# Substitutions in a nanobody directed at an Aeromonas peptidase C39-like protein

The target was a peptidase C39-like domain-containing protein from Aeromonas.

Target sequence: MNIELIDGLGLDADGCLTNANGGAVHLRQGDLDGACGPYCVVMALLALNVLDSSSLPAMNRLDYRTRIGRLFREIERLHDPMVTQGTTIEQLEAMFAVYPNLATRTYADSPSAVLSQLSQALAGQHPVIVDVTSRKNDGLNHWTLAIGQSCQFIYLLDPAYELPVASCWNAVLSRRPQSNRYGYRYINPWINHDVEVNVMLEIFPR

Starting nanobody (VHH), numbered sequentially along the chain: DVQLVESGGGLVQPGGSLRLSCAASESIADVPFMAWYRQGPGEQRELVAVIFNGGSIKYADSVKGRFTISRDNAKNMVYLLMSNLRPEDTAVYYCNRDREEPWGQGTQVTVSS

Predicted starting complex, target first:
């Protein structure tokens, strides 16, 4: 079974996951920040070829005449990396609003309905930021980026983990429900959690 | 249910080699990854090597350059070729997909002179 990635994503000769412009797409968040949401925003923009990773600005040199400069200011205004608890869906939408040629669609429903909508968005070549929440309330609770699918899995580019060389993804969401009808498995080599997937944000060109 | 059976362990001298095998009862072609883990006496189980569905491979730093993971999808087998073995590699070795319970019995590797 082939993995169906969003168009333009692939491995370069060095085994790096790149967009159509040859820029890296995966970003690894810092261990002490709750910035998974903003990292997913930037990774989604990279996946859509709106940004190139080589042109990401330093925070002390933002140019507000540019969209990337305004995005980073919006991130800073809404998010303190050292003390932030996380990012709301409304804050994620506000970050994308910096780019008027992009649209977002938020969908919140039962996990099975969200998974169905997620598959449709990926089939449409749209990256999706998705909430994954551990059902045990002491585990995983964060944003991750969906960039591909197969009949069995949703493939994720997760900012909390390294991306292995020669891999296009670092985690999966299994489509097979667990013993309860609302639980799905979030899986990478280090963890396997029963999660809910209750909200998604689809990003696409207008 | 997929059943995974590890074999190929044994007693070996430092610097020696072993090949571990993992036999799966069902196809492994479409699982997200296959991996080898190990657990030494009184230690937690640790990842040793992983081979992802797309073919990418990652090793623990302690085994890089000495161990090689591979898979044979036609035979539903995963292998761990271990060379230049050291006493600290002594452990029970387990294969697993997606870290699901139950784990198999594992195969004991003992490196001692």
């Amino acid at each position: 079974m082939n993995i169906e990635l969003i168009d333009g994503l692939g491995l370069d000769a060095d085994g790096c996951l790149t967009n159509a412009n040859g820029g890296a797409v995966h970003l690894r968040q810092g261990d002490l920040d709750g910035a998974c949401g903003p990292y997913c925003v930037v990774m989604a923009l990279l996946a859509l070829n709106v940004l190139d990773s080589s042109s990401l600005p330093a925070m002390n040199r933002l140019d507000y005449r540019t969209r990337i400069g305004r995005l980073f200011r919006e991130i800073e205004r809404l998010h303190d990396p050292m003390v932030t608890q996380g990012t709301t869906i409304e804050q994620l939408e506000a970050m994308f609003a910096v780019y008027p040629n992009l649209a977002t669609r938020t969908y919140a429903d039962s996990p099975s309905a969200v998974l169905s909508q997620l598959s449709q968005a990926l089939a449409g070549q749209h990256p999706v930021i998705v909430d994954v929440t551990s059902r045990k309330n002491d585990g995983l609770n964060h944003w991750t980026l969906a960039i591909g699918q197969s009949c069995q899995f949703i493939y994720l580019l997760d900012p909390a983990y390294e991306l292995p060389v020669a891999s296009c993804w670092n985690a999966v969401l299994s489509r097979r429900p667990q013993s309860n009808r609302y639980g799905y498995r979030y899986i990478n080599p280090w963890i396997n959690h029963d999660v809910e997937v209750n909200v998604m944000l689809e990003i696409f060109p207008r | 249910d997929v059943q995974l059976v590890e074999s190929g362990g044994g007693l070996v001298q430092p610097g020696g080699s072993l090949r571990l095998s993992c036999a799966a009862s069902e196809s492994i072609a479409d699982v997200p990854f296959m991996a080898w883990y190990r657990q030494g006496p009184g230690e937690q189980r640790e990842l040793v090597a992983v081979i992802f569905n797309g073919g990418s491979i990652k090793y623990a730093d302690s085994v890089k350059g000495r161990f090689t993971i591979s898979r044979d999808n036609a035979k539903n087998m995963v292998y761990l070729l271990m060379s230049n073995l050291r006493p600290e590699d002594t452990a029970v070795y387990y294969c697993n997909r997606d870290r699901e319970e139950p784990w198999g019995q594992g195969t004991q590797v003992t490196v001692s002179s």

All structures and effects on binding were predicted computationally, and none was measured.

## 1. F52L

The substitution F52L, in CDR2 of the binder, lowered predicted affinity relative to the starting design, which served as the first reference. Leucine kept the position hydrophobic but removed the aromatic ring. Neither nanobody could be placed reliably on the target, so no particular contact accounted for the decline.

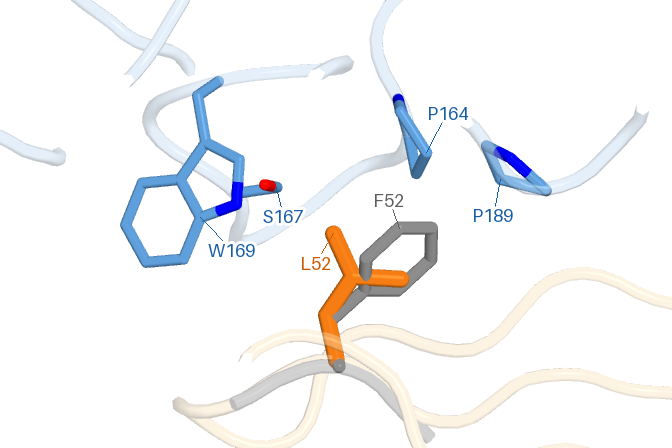
Binder substitution F52L, with the old side chain in gray, the new one in orange, and target residues P164, S167, W169 and P189 in blue. Throughout, dashed lines are the polar contacts of just the one model drawn; only those that persist from model to model count as bonds in the text.

## 2. R99P

With R99P in CDR3, the mutant scored below the reference, and arginine was retained. The binding mode was uncertain before and after the change. Besides removing a positive charge, proline restricts the backbone and lacks an amide hydrogen, which may have suited this loop poorly.

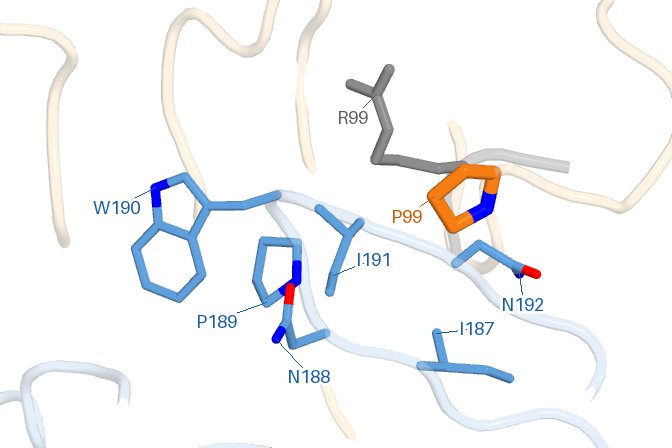
Binder substitution R99P with the target segment from I187 to N192.

## 3. D30R

Computed binding went down when D30R was introduced into CDR1, and the substitution was discarded. It exchanged a short acidic side chain for a long basic one. Without a dependable model of either complex, the effects of charge and size could not be told apart.

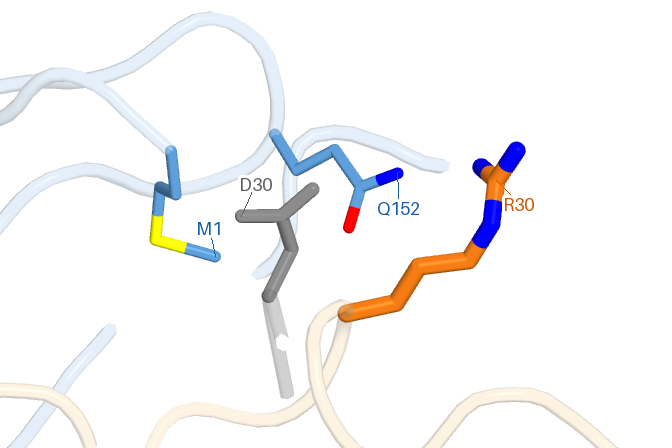
Binder substitution D30R with target residues M1 and Q152.

## 4. V31I

The CDR1 mutant V31I was less likely to bind than the reference, by the model. Isoleucine added only a methylene group to an already branched, nonpolar side chain. Both poses were unresolved and offered no explanation, and valine stayed in place.

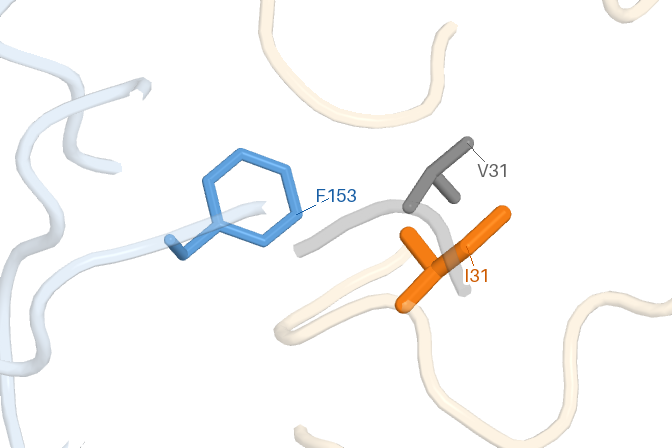
Binder substitution V31I with target residue F153.

## 5. F33L

F33L, also in CDR1, gave lower predicted affinity than the reference and was not kept. As at binder position 52, a flat aromatic ring gave way to a smaller aliphatic group. A loss of packing surface was plausible, but neither complex was defined well enough to show it.

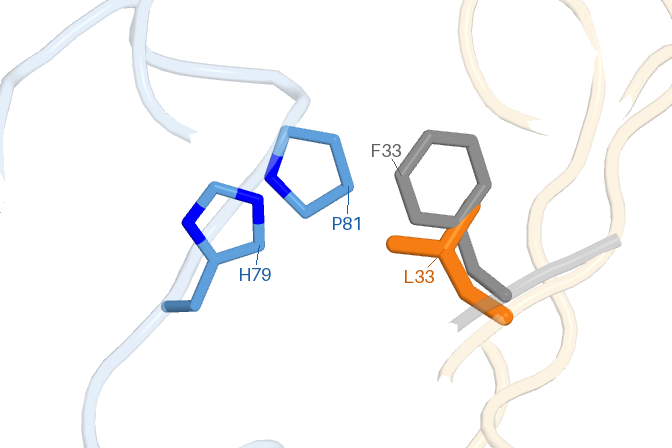
Binder substitution F33L, with the old binder superimposed on the new pose and target residues H79 and P81 drawn.

## 6. F52V

The CDR2 mutant F52V scored below the reference, which remained the starting design. Again, no trustworthy pose emerged. Since leucine and valine had both fared worse than phenylalanine, hydrophobicity alone appeared insufficient at this position, and the size or shape of the ring probably mattered.

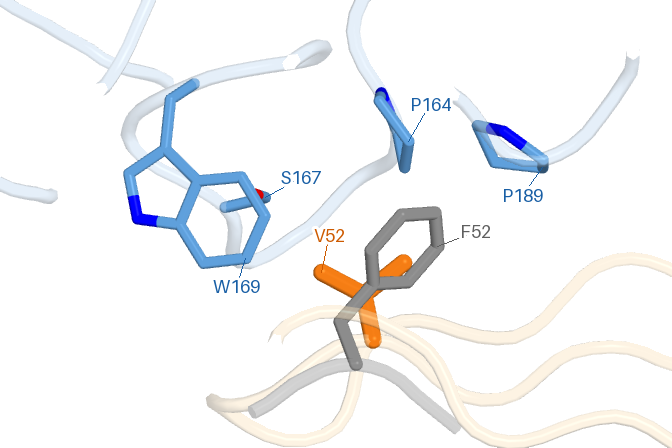
Binder substitution F52V with target residues P164, S167, W169 and P189.

## 7. E100F

E100F, in CDR3, left computed binding about the same and was not adopted. The contacts of the original glutamate were undetermined, while the phenylalanine only grazed target residues R185 and N192. A large hydrophobic side chain generally helps when it becomes buried, and such a glancing approach to polar residues presumably offered little.

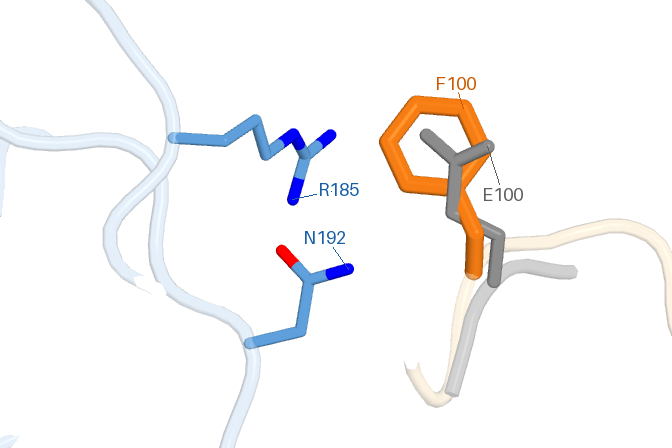
Binder substitution E100F with target residues R185 and N192.

## 8. D98S

The CDR3 mutant D98S was about as likely to bind as the reference, by the model. The serine rested against target I187, and its backbone formed a hydrogen bond to target N192. Because the reference lacked a reliable pose, it was unclear whether these contacts were new. Aspartate was retained.

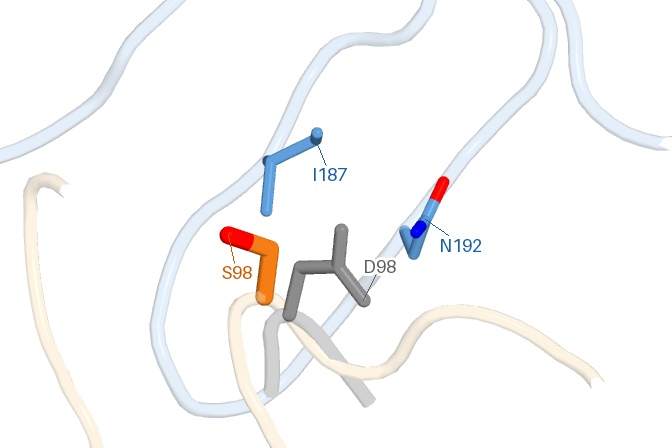
Binder substitution D98S with target residues I187 and N192.

## 9. P32S

Computed binding went up with P32S in CDR1, and this mutant became the reference. Whereas no contacts could be assigned to the proline, the serine packed against F153 and V172, both in strands of the target. Removing the proline ring may have let the loop settle against this hydrophobic patch. The nonpolar character of these partners suggested that small size or backbone freedom mattered more than the hydroxyl group.

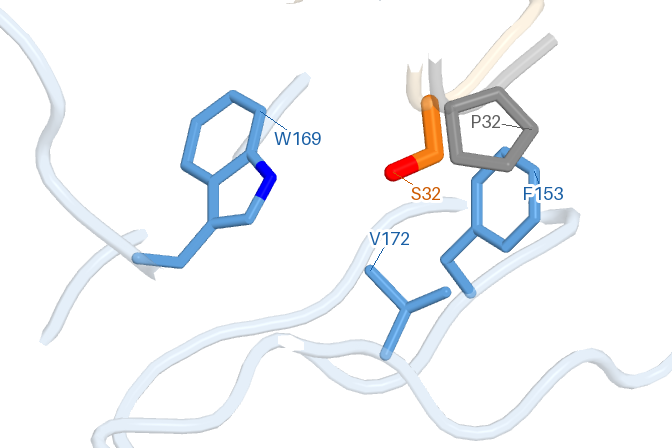
Binder substitution P32S with target residues F153, W169 and V172.

## 10. S56G

Adding S56G in CDR2 gave a far higher predicted affinity, and the mutant carrying P32S and S56G became the reference. Binder S56 had formed a hydrogen bond to the backbone of target V165 and lain against A166 and S167 in the same loop. G56 instead made a backbone-to-backbone hydrogen bond with target A166. Glycine has no side chain and tolerates unusual backbone angles, which probably allowed the two main chains to pair directly.

Contacts also appeared elsewhere. Binder S32 gained a hydrogen bond to target W169, binder F52 packed against that same tryptophan, and binder R99 gained a hydrogen bond to the backbone of target P189. The large effect may therefore have reflected better seating of all three CDRs.

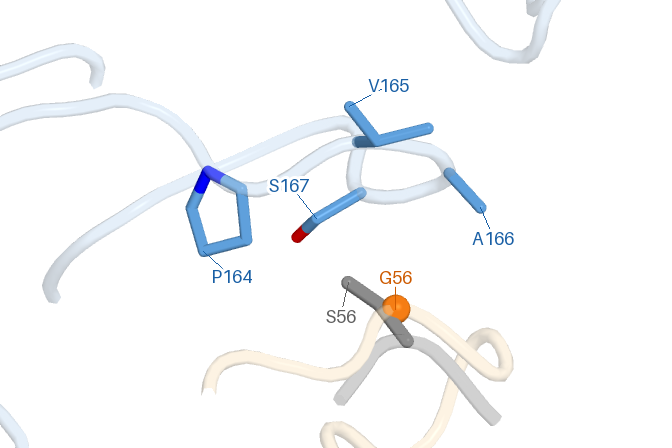
Binder substitution S56G with target residues P164, V165, A166 and S167.

## 11. D98N

The CDR3 mutant D98N scored far below the reference and was rejected. Binder D98 had formed a salt bridge with target R176. Asparagine kept the backbone hydrogen bond to target N192 and packed against target I187, but the salt bridge was gone. Also lost were the hydrogen bonds from the backbone of binder D30 to target R176 and from binder S32 to target W169. Binder R97 no longer lay close to the like charge of target R176, although any relief of repulsion evidently did not compensate.

Aspartate and asparagine are nearly the same size, which pointed to the charge as the important feature. The neutral outcome of D98S had been obtained in the starting design, where the salt bridge may not yet have been established.

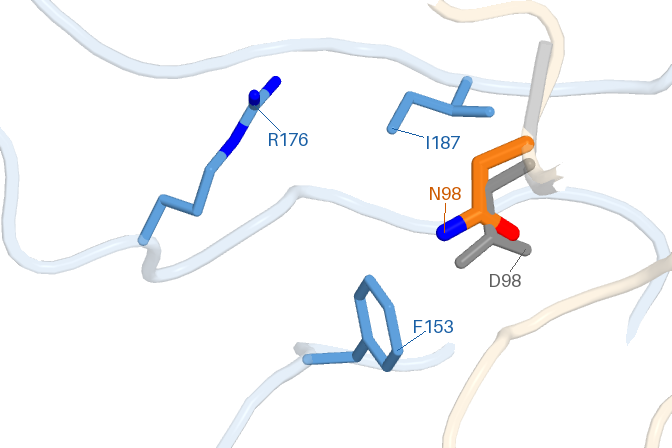
Binder substitution D98N with target residues F153, R176 and I187.

## 12. D30E and S32T

Made together in CDR1, D30E and S32T lowered computed binding, and neither was carried forward. Binder E30 still touched target M1 but lacked the hydrogen bonds that D30 had made to the M1 backbone and, through its own backbone, to target R176. Binder T32 stayed against target F153 and V172 but lost the hydrogen bond to target W169.

Farther away, binder F52 no longer packed against target W169, nor binder R97 against target R176, and the backbone of binder E101 lost its hydrogen bond to target Q178. Each substitution preserved its functional group while adding a carbon, suggesting that CDR1 had little room for extra bulk, although their effects were not separated.

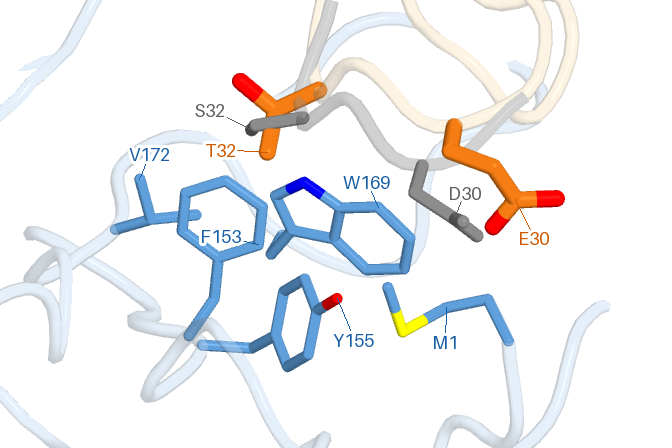
Binder substitutions D30E and S32T with target residues M1, F153, Y155, W169 and V172.

## 13. S32A and R99M

The mutant combining S32A in CDR1 with R99M in CDR3 was more likely to bind, by the model, and became the reference. Binder A32 gave up the serine's hydrogen bond to target W169 and packed against that residue instead, while remaining in contact with target F153 and V172. A methyl group was a reasonable match for this nonpolar patch.

Binder R99 had formed hydrogen bonds to the backbone of target P189 and W190 and lain along target W190, I191 and N192. M99 lost those side-chain bonds, packed against target P189, W190 and I191, and preserved the backbone hydrogen bond to target N192. Both substitutions thus traded polar interactions for hydrophobic contact, possibly reducing the cost of shedding water. Neither was tested alone, so the gain could be credited only to the pair.

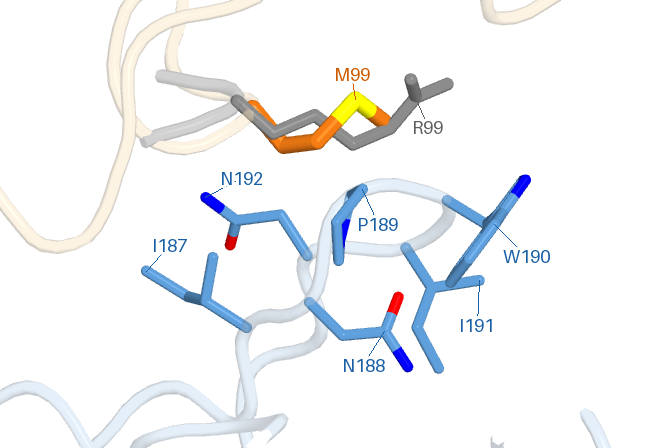
Binder substitution R99M with the target segment from I187 to N192.

## 14. F52Y

Predicted affinity was essentially unchanged by F52Y in CDR2, and phenylalanine was kept. Both rings lay against target P164, W169, N170 and P189, and the added hydroxyl brought no new interaction. This tolerance fitted a preference for an aromatic ring, although the less favorable leucine and valine had been tested in the starting background.

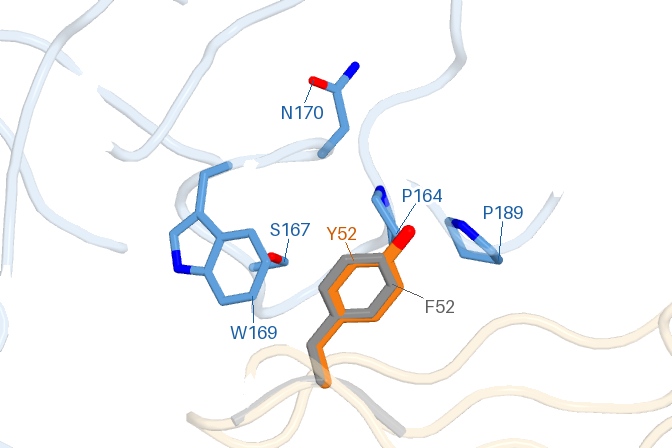
Binder substitution F52Y with target residues P164, S167, W169, N170 and P189.

## 15. D30L and G56R

Computed binding went down sharply when D30L in CDR1 was combined with G56R in CDR2, and the reference stood. Before the change, binder D30 had contacted target M1 and made a backbone hydrogen bond to target R176, while binder G56 had paired with the backbone of target A166. The mutant could no longer be positioned with confidence. Arginine may have obstructed the close approach permitted by glycine, or leucine may have disturbed CDR1, but the contribution of each remained unknown.

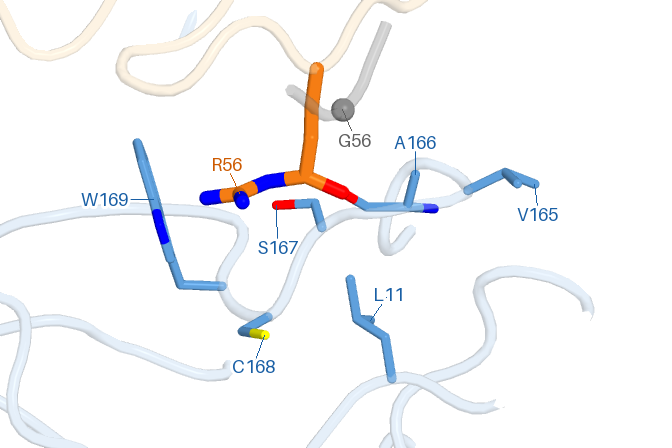
Binder substitution G56R with target residues L11 and V165 to W169.

## Final design and preferences of the target

The best design was mutant 13, which differed from the start by P32A, S56G and R99M. Its predicted affinity was far higher than that of the starting nanobody, and its interface was modelled with confidence.

Final sequence: DVQLVESGGGLVQPGGSLRLSCAASESIADVAFMAWYRQGPGEQRELVAVIFNGGGIKYADSVKGRFTISRDNAKNMVYLLMSNLRPEDTAVYYCNRDMEEPWGQGTQVTVSS

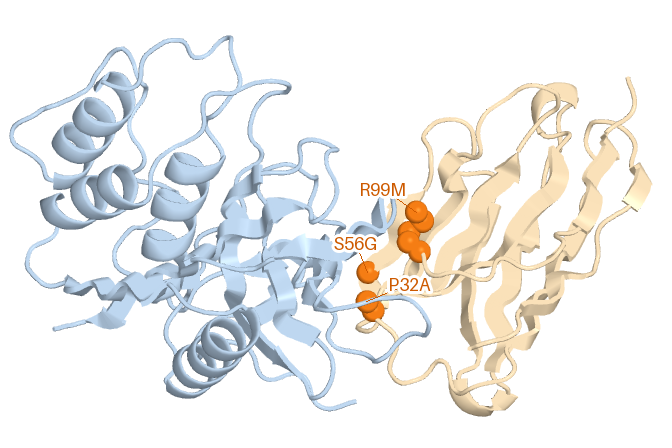
The whole final complex, with the target in pale blue, the binder in pale orange, and the side chains that differ from the start as orange spheres.

The predictions favored hydrophobic coverage of the target segment from I187 to I191. Binder F33, V50, F52, M99 and framework L47 all packed against target P189, and framework Y37 formed a hydrogen bond to its backbone. Aromatic rings were preferred to smaller aliphatic groups at binder positions 33 and 52. A small residue at binder position 32 suited the patch formed by target F153, W169 and V172, with alanine faring best in combination with M99. At binder position 56, glycine was strongly favored over serine and paired with the backbone of target A166.

Charged and polar contacts complemented this packing. Binder D98 and E100 formed salt bridges with target R176, and binder K58 formed one with target E162, while the CDR3 backbone made hydrogen bonds to target Q178 and N192. Of these, the negative charge at position 98 had the clearest support from the mutants.

Within the binder, the predictions argued against proline at position 32 or 99, loss of the ring at 33 or 52, arginine at 30, isoleucine at 31, and neutralizing D98 once its salt bridge had formed. They also disfavored glutamate or leucine at 30, threonine at 32 and arginine at 56, although that evidence came only from paired substitutions.